# Designing a minibinder for a DUF2007 protein

A tyrosine on a strand of the target, a DUF2007 domain-containing protein from Bacillota, lies at the heart of a site assembled from strands, helices and loops. Facing it is a minibinder of 82 residues. Every structure and effect described here is a prediction, and none comes from a binding experiment.

Target sequence: MWTVVYIAPNRARAETLKEKLVSEGVLVTIRSAGVPHQNSGGAVEILVPESEAEEAHEILTSTVLV

Starting binder: PIRYADELGLSDEEVREFADHFGLSDDEFNFFAEIALRQKSPDLAYLFIVDFLGPENVKNVDIRGDSVEGKIFRKILVKVAQ

Predicted structure:
């Protein structure tokens, strides 16, 4: 079962984070979040299997911590 | 129009000051706030703040400080944690 772990501000950012997660061995898909796109073409959800959600969270948050 | 001031416990003046600081229109602020508040954890809400505003614009913001931007970041993170 797929679950949303993060909502990116645009597809380019979502693709970059998807590539990071895939490189760490996580199964990933992305989809439009359906939020208004005044400046960016809309928010994009990043989804992973529920069993991998905790690992995906750790990977994504380590990306922010420099 | 600004839509999220009440939900975040902020005055319209505080929201306007924040938006002016980062060069955001009302629509851009509403998009920012809506997506930030939908994140799954405070750590991921912070990732979104950095992704949306840019790391160069966020790195100097002390979320424990007295600035409007720091206050609003804290309000978002607290709300997400609830």
């Amino acid at each position: 079962m797929w679950t949303v772990v993060y909502i990116a501000p645009n597809r380019a950012r979502a693709e970059t984070l998807k590539e990071k997660l895939v490189s760490e061995g996580v199964l990933v898909t992305i989809r439009s979040a359906g939020v208004p796109h005044q400046n960016s073409g809309g928010a994009v959800e990043i989804l992973v299997p529920e069993s991998e959600a905790e690992e995906a969270h750790e990977i994504l948050t380590s990306t922010v911590l420099v | 129009p600004i839509r999220y001031a009440d939900e975040l416990g902020l005055s319209d003046e505080e929201v306007r000051e924040f938006a002016d600081h980062f060069g955001l229109s009302d629509d851009e602020f509403n998009f920012f706030a809506e997506i930030a508040l939908r994140q799954k954890s405070p750590d991921l809400a912070y990732l979104f703040i950095v992704d949306f505003l840019g790391p160069e614009n966020v790195k100097n913001v002390d979320i424990r400080g007295d600035s409007v931007e720091g206050k609003i970041f804290r309000k978002i993170l607290v709300k997400v944690a609830q």

The tyrosine is Tyr6. The binder's third helix lies against it and reaches the target's Pro9, Arg13 and the helix running from His57 to Val64. The binder's second helix covers target Ile7, Val35 and Ala43, while the loop between these two binder helices meets target Val4 through Ile7. Each trial alters the running best, which at first is the starting binder.

## 1. F52L

Phe52, in the binder's third helix, rests on target Pro9. What happens when F52L removes its ring?

Predicted affinity holds steady, and the change is not kept. Leucine only grazes Pro9, which suggests that this contact contributes little.

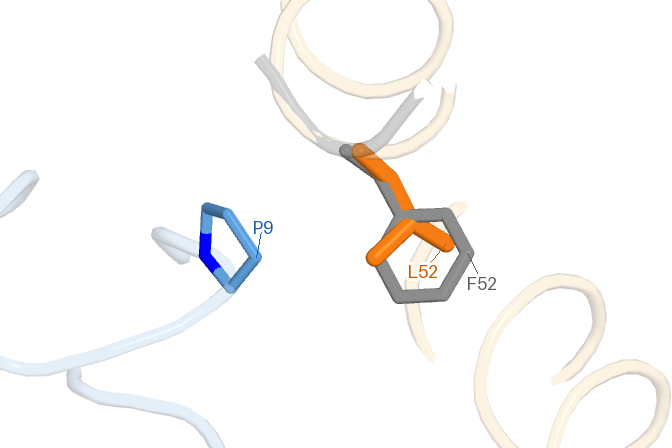
F52L beside target Pro9, with the old side chain in gray, the new one in orange and target residues in blue. Here and below, any dashes link polar atoms that lie close in one sampled model; some don't hold up in repeat predictions, and the text doesn't count them.

## 2. I35V

In the second helix, binder Ile35 lies against target Ile7, Val35 and Ala43. Does trimming it by a carbon, with I35V, matter?

The variant scores level with the running best, which stays. Valine reaches the same partners, so either branched side chain seems to fit, although binder Tyr46 loses touch with target Val64.

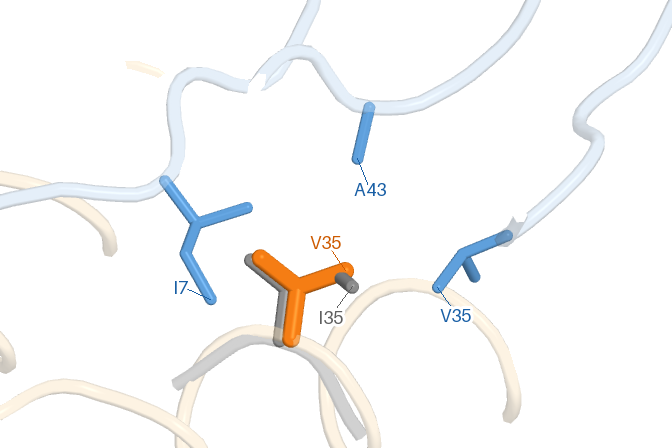
I35V with target Ile7, Val35 and Ala43.

## 3. E28L and D51P

Binder Glu28, in the second helix, brushes target Asn39. Binder Asp51, in the third, hydrogen-bonds to target Tyr6, touches Pro9 and forms a salt bridge with Arg13. How do E28L and D51P fare together?

Predicted affinity falls sharply, and the pair is dropped. The binder can no longer be placed reliably on the target. Proline removes the carboxylate and tends to break helices, making it the likelier cause, though neither change is tested alone.

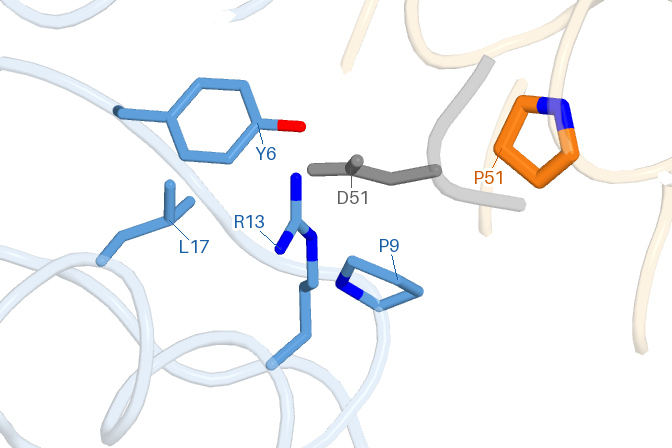
D51P overlaid on the earlier design's pose, with target Tyr6, Pro9, Arg13 and Leu17.

## 4. K40P and D43T

Lys40 in the binder's loop lies along target Val4 and Val5, and Asp43 in its third helix meets target Thr61. What follows from K40P with D43T?

The pair underperforms in silico and is set aside. Threonine still meets Thr61, but proline retains only Val5, and binder Tyr46 leaves target Val64. A stiffer loop or the loss of an acid near the helix's start could be responsible.

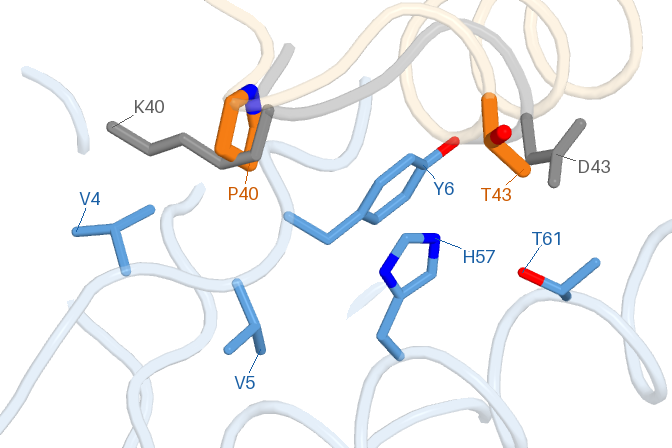
K40P and D43T with target Val4, Val5, Tyr6, His57 and Thr61.

## 5. K40W and F52L

Binder Lys40 contacts target Val4 and Val5, and binder Phe52 contacts target Pro9. What if K40W accompanies F52L?

Predicted affinity is essentially unchanged, so neither is kept. Tryptophan gives up Val4, retains Val5 and reaches target Ala53, Glu54 and His57, while leucine again skims Pro9. Touching more of the target does not guarantee a gain.

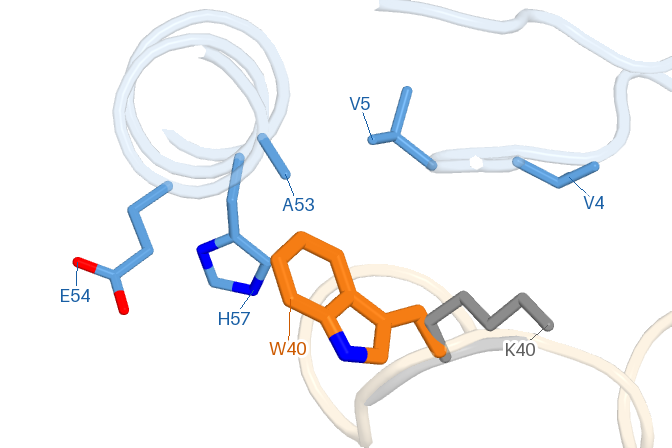
K40W with target Val4, Val5, Ala53, Glu54 and His57.

## 6. R38M

Arg38, in the binder's second helix, makes glancing contact with target Ile7, Ala33 and Val35. How does the uncharged side chain of R38M compare?

The two designs score alike, and arginine stays. Methionine settles against Ile7, a reasonable hydrophobic pairing that brings no evident computed benefit.

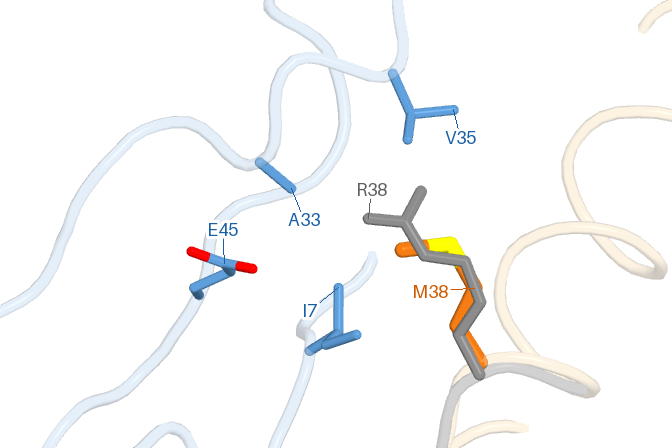
R38M with target Ile7, Ala33, Val35 and Glu45.

## 7. A19Q and D43E

Ala19, in the binder's first helix, has no lasting contact with the target, while binder Asp43 touches target Thr61. What do A19Q and D43E do together?

Predicted affinity rises, and this variant becomes the running best. Glutamine finds no steady partner and glutamate still touches Thr61, so the contacts do not explain the gain. Glutamate generally suits helices better than aspartate, which may help, but neither change can be credited separately.

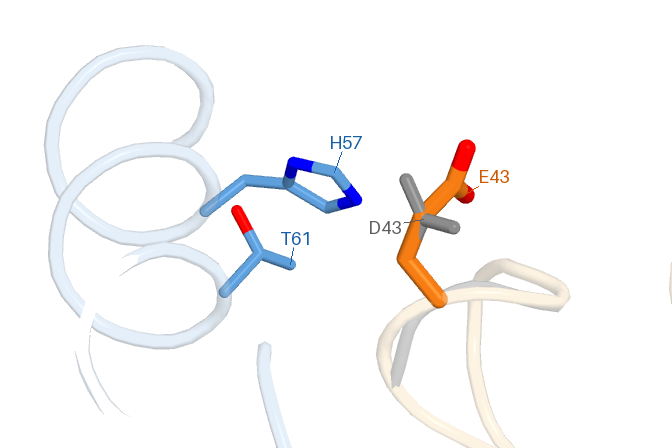
D43E with target His57 and Thr61.

## 8. Q39M and L44Y

Gln39 in the binder's loop lies on target Tyr6 and Ile7 and hydrogen-bonds to the Ile7 backbone. Binder Leu44, in the third helix, nestles among target Tyr6, His57, Leu60 and Thr61. Where do Q39M and L44Y lead?

The modelled interface deteriorates badly, and both are discarded. Methionine keeps the packing but cannot make the hydrogen bond. The new tyrosine touches only target Val5 and His57. Binder Lys40 and Ser41 lose their contacts, while binder Glu34 and Arg38 gain some around target Val35. An oversized ring, the missing bond, or both may be shifting the binder.

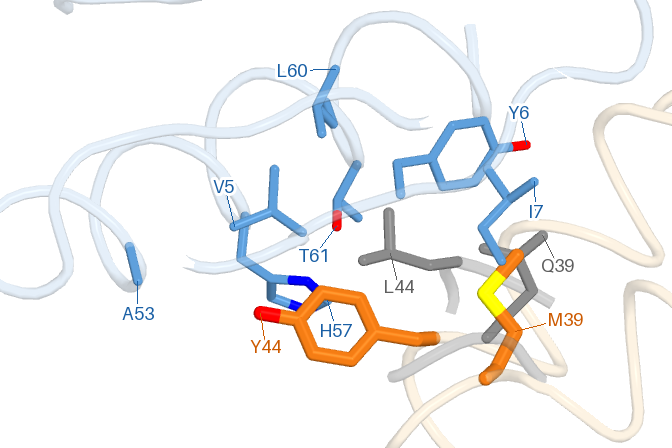
Q39M and L44Y with target Val5, Tyr6, Ile7, His57, Leu60 and Thr61.

## 9. L47E

Leu47, in the binder's third helix, sits against target Tyr6, Leu60 and Val64. How does the site respond to the acid introduced by L47E?

The change is expected to reduce affinity and is not kept. Glutamate retains Val64 and hydrogen-bonds to the backbone of target Leu65, but leaves Tyr6 and Leu60. Binder Glu43, Leu44 and Tyr46 also lose contacts along the target helix. The carboxylate probably avoids burial in this hydrophobic patch.

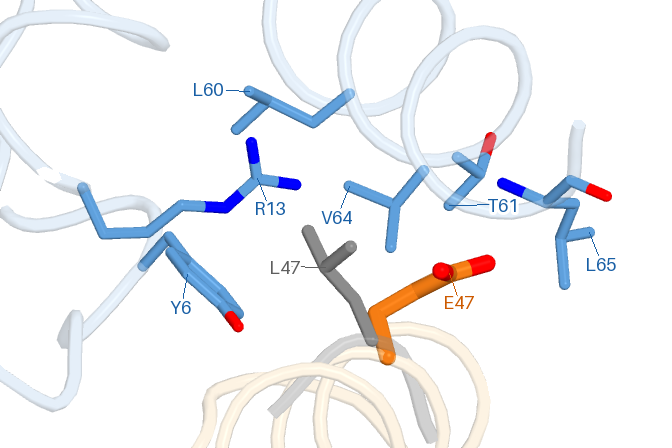
L47E with target Tyr6, Leu60, Thr61, Val64 and Leu65.

## 10. E28D

In the running best, binder Glu28 just reaches His37 in a target loop. What comes of E28D, the same charge on a shorter arm?

The modelled interface improves, and E28D joins A19Q and D43E in the running best. Aspartate hydrogen-bonds to His37, probably because the shorter side chain positions its carboxylate well and has less flexibility to give up.

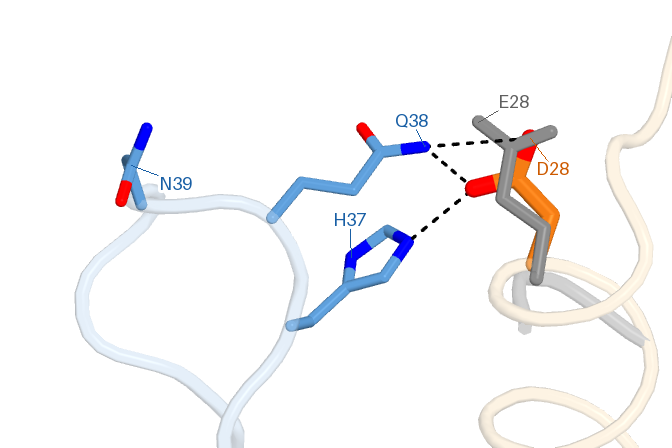
E28D with target His37, Gln38 and Asn39.

## 11. F31K and K40L

Phe31, in the binder's second helix, spreads across target Pro9, Val35, Pro36, His37, Gly42 and Ala43. Binder Lys40 lies on target Val4 and Val5. What is the effect of F31K with K40L?

The variant scores below the running best and is dropped. Both new side chains make only faint contact, the bond from binder Asp28 to target His37 disappears, and binder Ile35 and Gln39 lose some packing. The ring plausibly supports the target's loops, although K40L may share the blame.

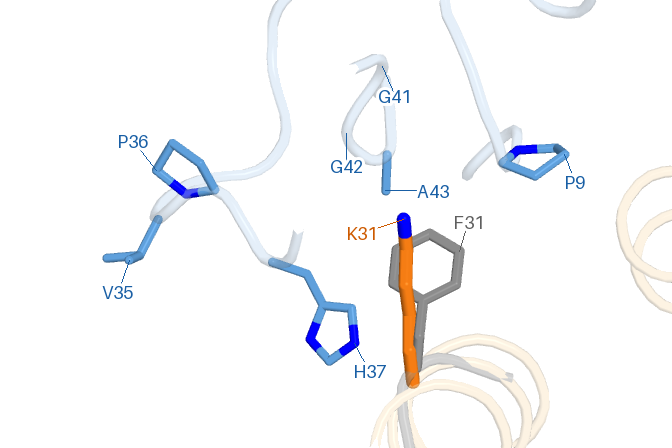
F31K with target Pro9, Val35, Pro36, His37, Gly42 and Ala43.

## 12. L44N

Binder Leu44 is surrounded by target Tyr6, His57, Leu60 and Thr61. How does L44N, similar in size but polar, perform?

Predicted affinity falls, so leucine stays. Asparagine hydrogen-bonds to target His57 and the backbone of target Val5, but leucine's packing is gone, as is the bond from binder Ser41 to His57. Binder Leu47 and Val50 pick up contacts nearby. These gains apparently cannot repay the loss of hydrophobic burial.

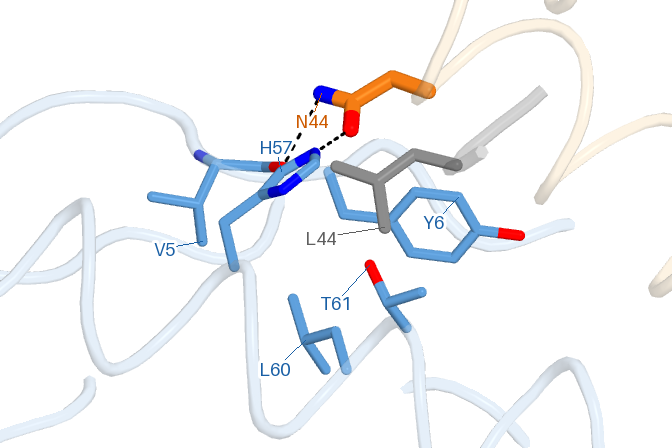
L44N with target Val5, Tyr6, His57, Leu60 and Thr61.

## 13. D27E

Asp27, in the binder's second helix, lightly brushes target His37 and Gln38. Does the extra reach of D27E make a difference?

The computed result is about the same, and aspartate stays. Glutamate leans on His37 and hydrogen-bonds to the Gln38 backbone, while binder Phe31 loses target Pro36. Gain and loss may cancel.

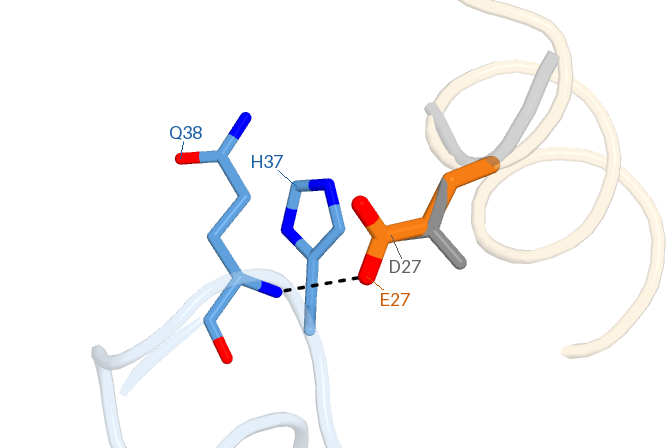
D27E with target His37 and Gln38.

## 14. E17R and L44N

Glu17, in the binder's first helix, has no regular partner on the target, whereas binder Leu44 meets target Tyr6, His57, Leu60 and Thr61. What happens when E17R is combined with L44N?

This pair underperforms the running best in silico and is not kept. Arginine has no regular partner either, and the contacts rearrange just as in trial 12. L44N alone therefore seems enough to explain the decline.

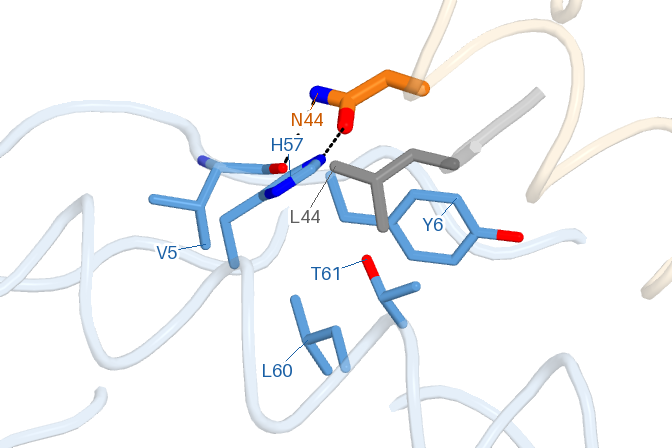
L44N among target Val5, Tyr6, His57, Leu60 and Thr61.

## 15. S25N and F48V

Ser25, in a binder loop, makes no persistent target contact. Binder Phe48, in the third helix, touches target Tyr6 and Pro9 and hydrogen-bonds to Tyr6 through its own backbone. How do S25N and F48V compare?

Predicted affinity hardly moves, and the running best stands. Asparagine grazes target Gln38 and Asn39. Valine loses Pro9 but keeps both the packing and the bond with Tyr6. Binder Ile35 trades target Ala43 for Pro9, perhaps compensating for the missing ring.

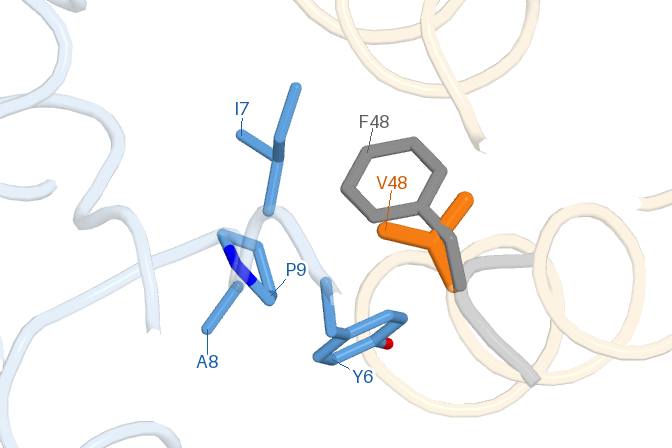
F48V with target Tyr6, Ile7, Ala8 and Pro9.

## 16. L47M

Binder Leu47 rests on target Tyr6, Leu60 and Val64. What does the unbranched side chain of L47M bring?

The variant ties with the running best in silico and is not adopted. Methionine keeps Tyr6 and Leu60 and exchanges Val64 for target Leu17, while binder Tyr46 also leaves Val64. Taken with L47E, this suggests that hydrophobic character matters more here than exact shape.

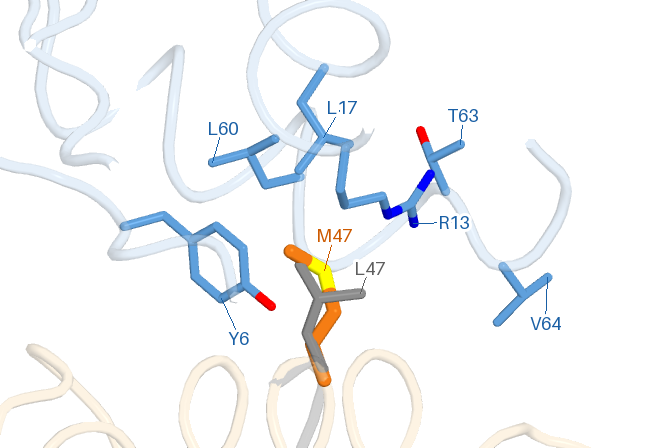
L47M with target Tyr6, Leu17, Leu60 and Val64.

## 17. E34Y

Glu34, in the binder's second helix, only skims target Val35. What happens when E34Y puts a ring there?

No real shift in affinity is predicted, and glutamate stays. Tyrosine lies against Val35 and binder Asp28 gains a hydrogen bond to target Asn39, but binder Arg38 leaves target Ile7, possibly offsetting the gains.

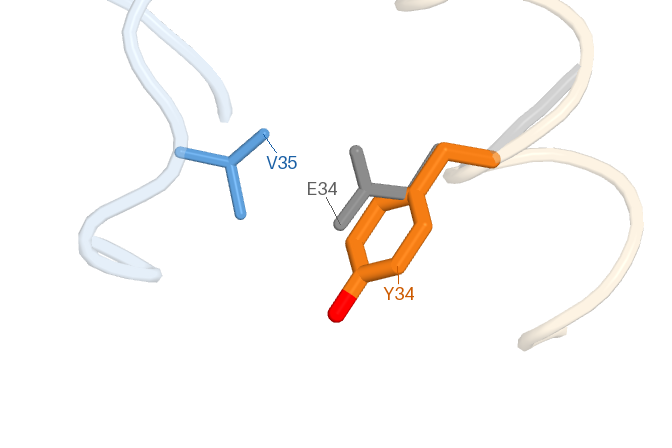
E34Y with target Val35.

## The resulting design

The overall best is the design from trial 10, which carries A19Q, E28D and D43E. Its modelled interface is a confident prediction, and it scores far above the starting binder.

Final binder: PIRYADELGLSDEEVREFQDHFGLSDDDFNFFAEIALRQKSPELAYLFIVDFLGPENVKNVDIRGDSVEGKIFRKILVKVAQ

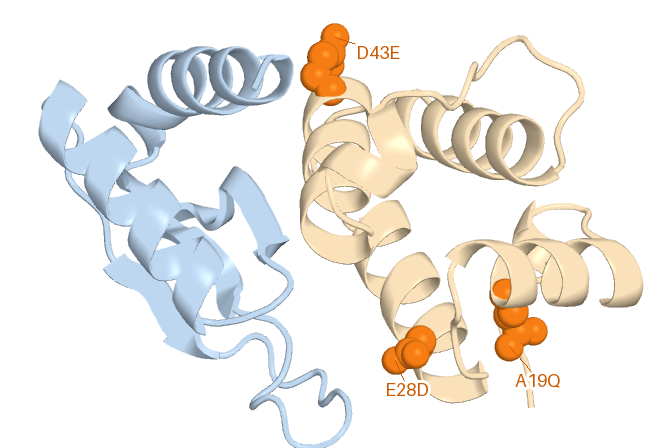
The final complex, with the target in pale blue, the binder in pale orange and side chains that differ from the start as orange spheres.

## What this target wants from a binder

The predictions favor aliphatic side chains against target Tyr6 and Leu60: leucine at binder position 44, and leucine or methionine at 47. They also favor aspartate over glutamate at binder position 28, where it bonds to target His37. Glutamate at binder position 43 and glutamine at 19 are favored as a pair.

Three more binder residues appear worth keeping, though each is replaced only alongside another change. Phe31 covers the target's loops, Gln39 bonds to the backbone of target Ile7, and Asp51 engages target Tyr6 and Arg13. Binder positions 27, 34, 35, 38, 48 and 52 accept the substitutions tried without a predicted gain.

The predictions disfavor asparagine at binder position 44 and glutamate at 47, even though both make new hydrogen bonds. With less certainty about the individual cause, they also argue against tyrosine at 44, lysine at 31, and proline at 40 or 51. Overall, they favor keeping the hydrophobic contacts around target Tyr6 intact while adjusting the length of the acidic side chains at the edges.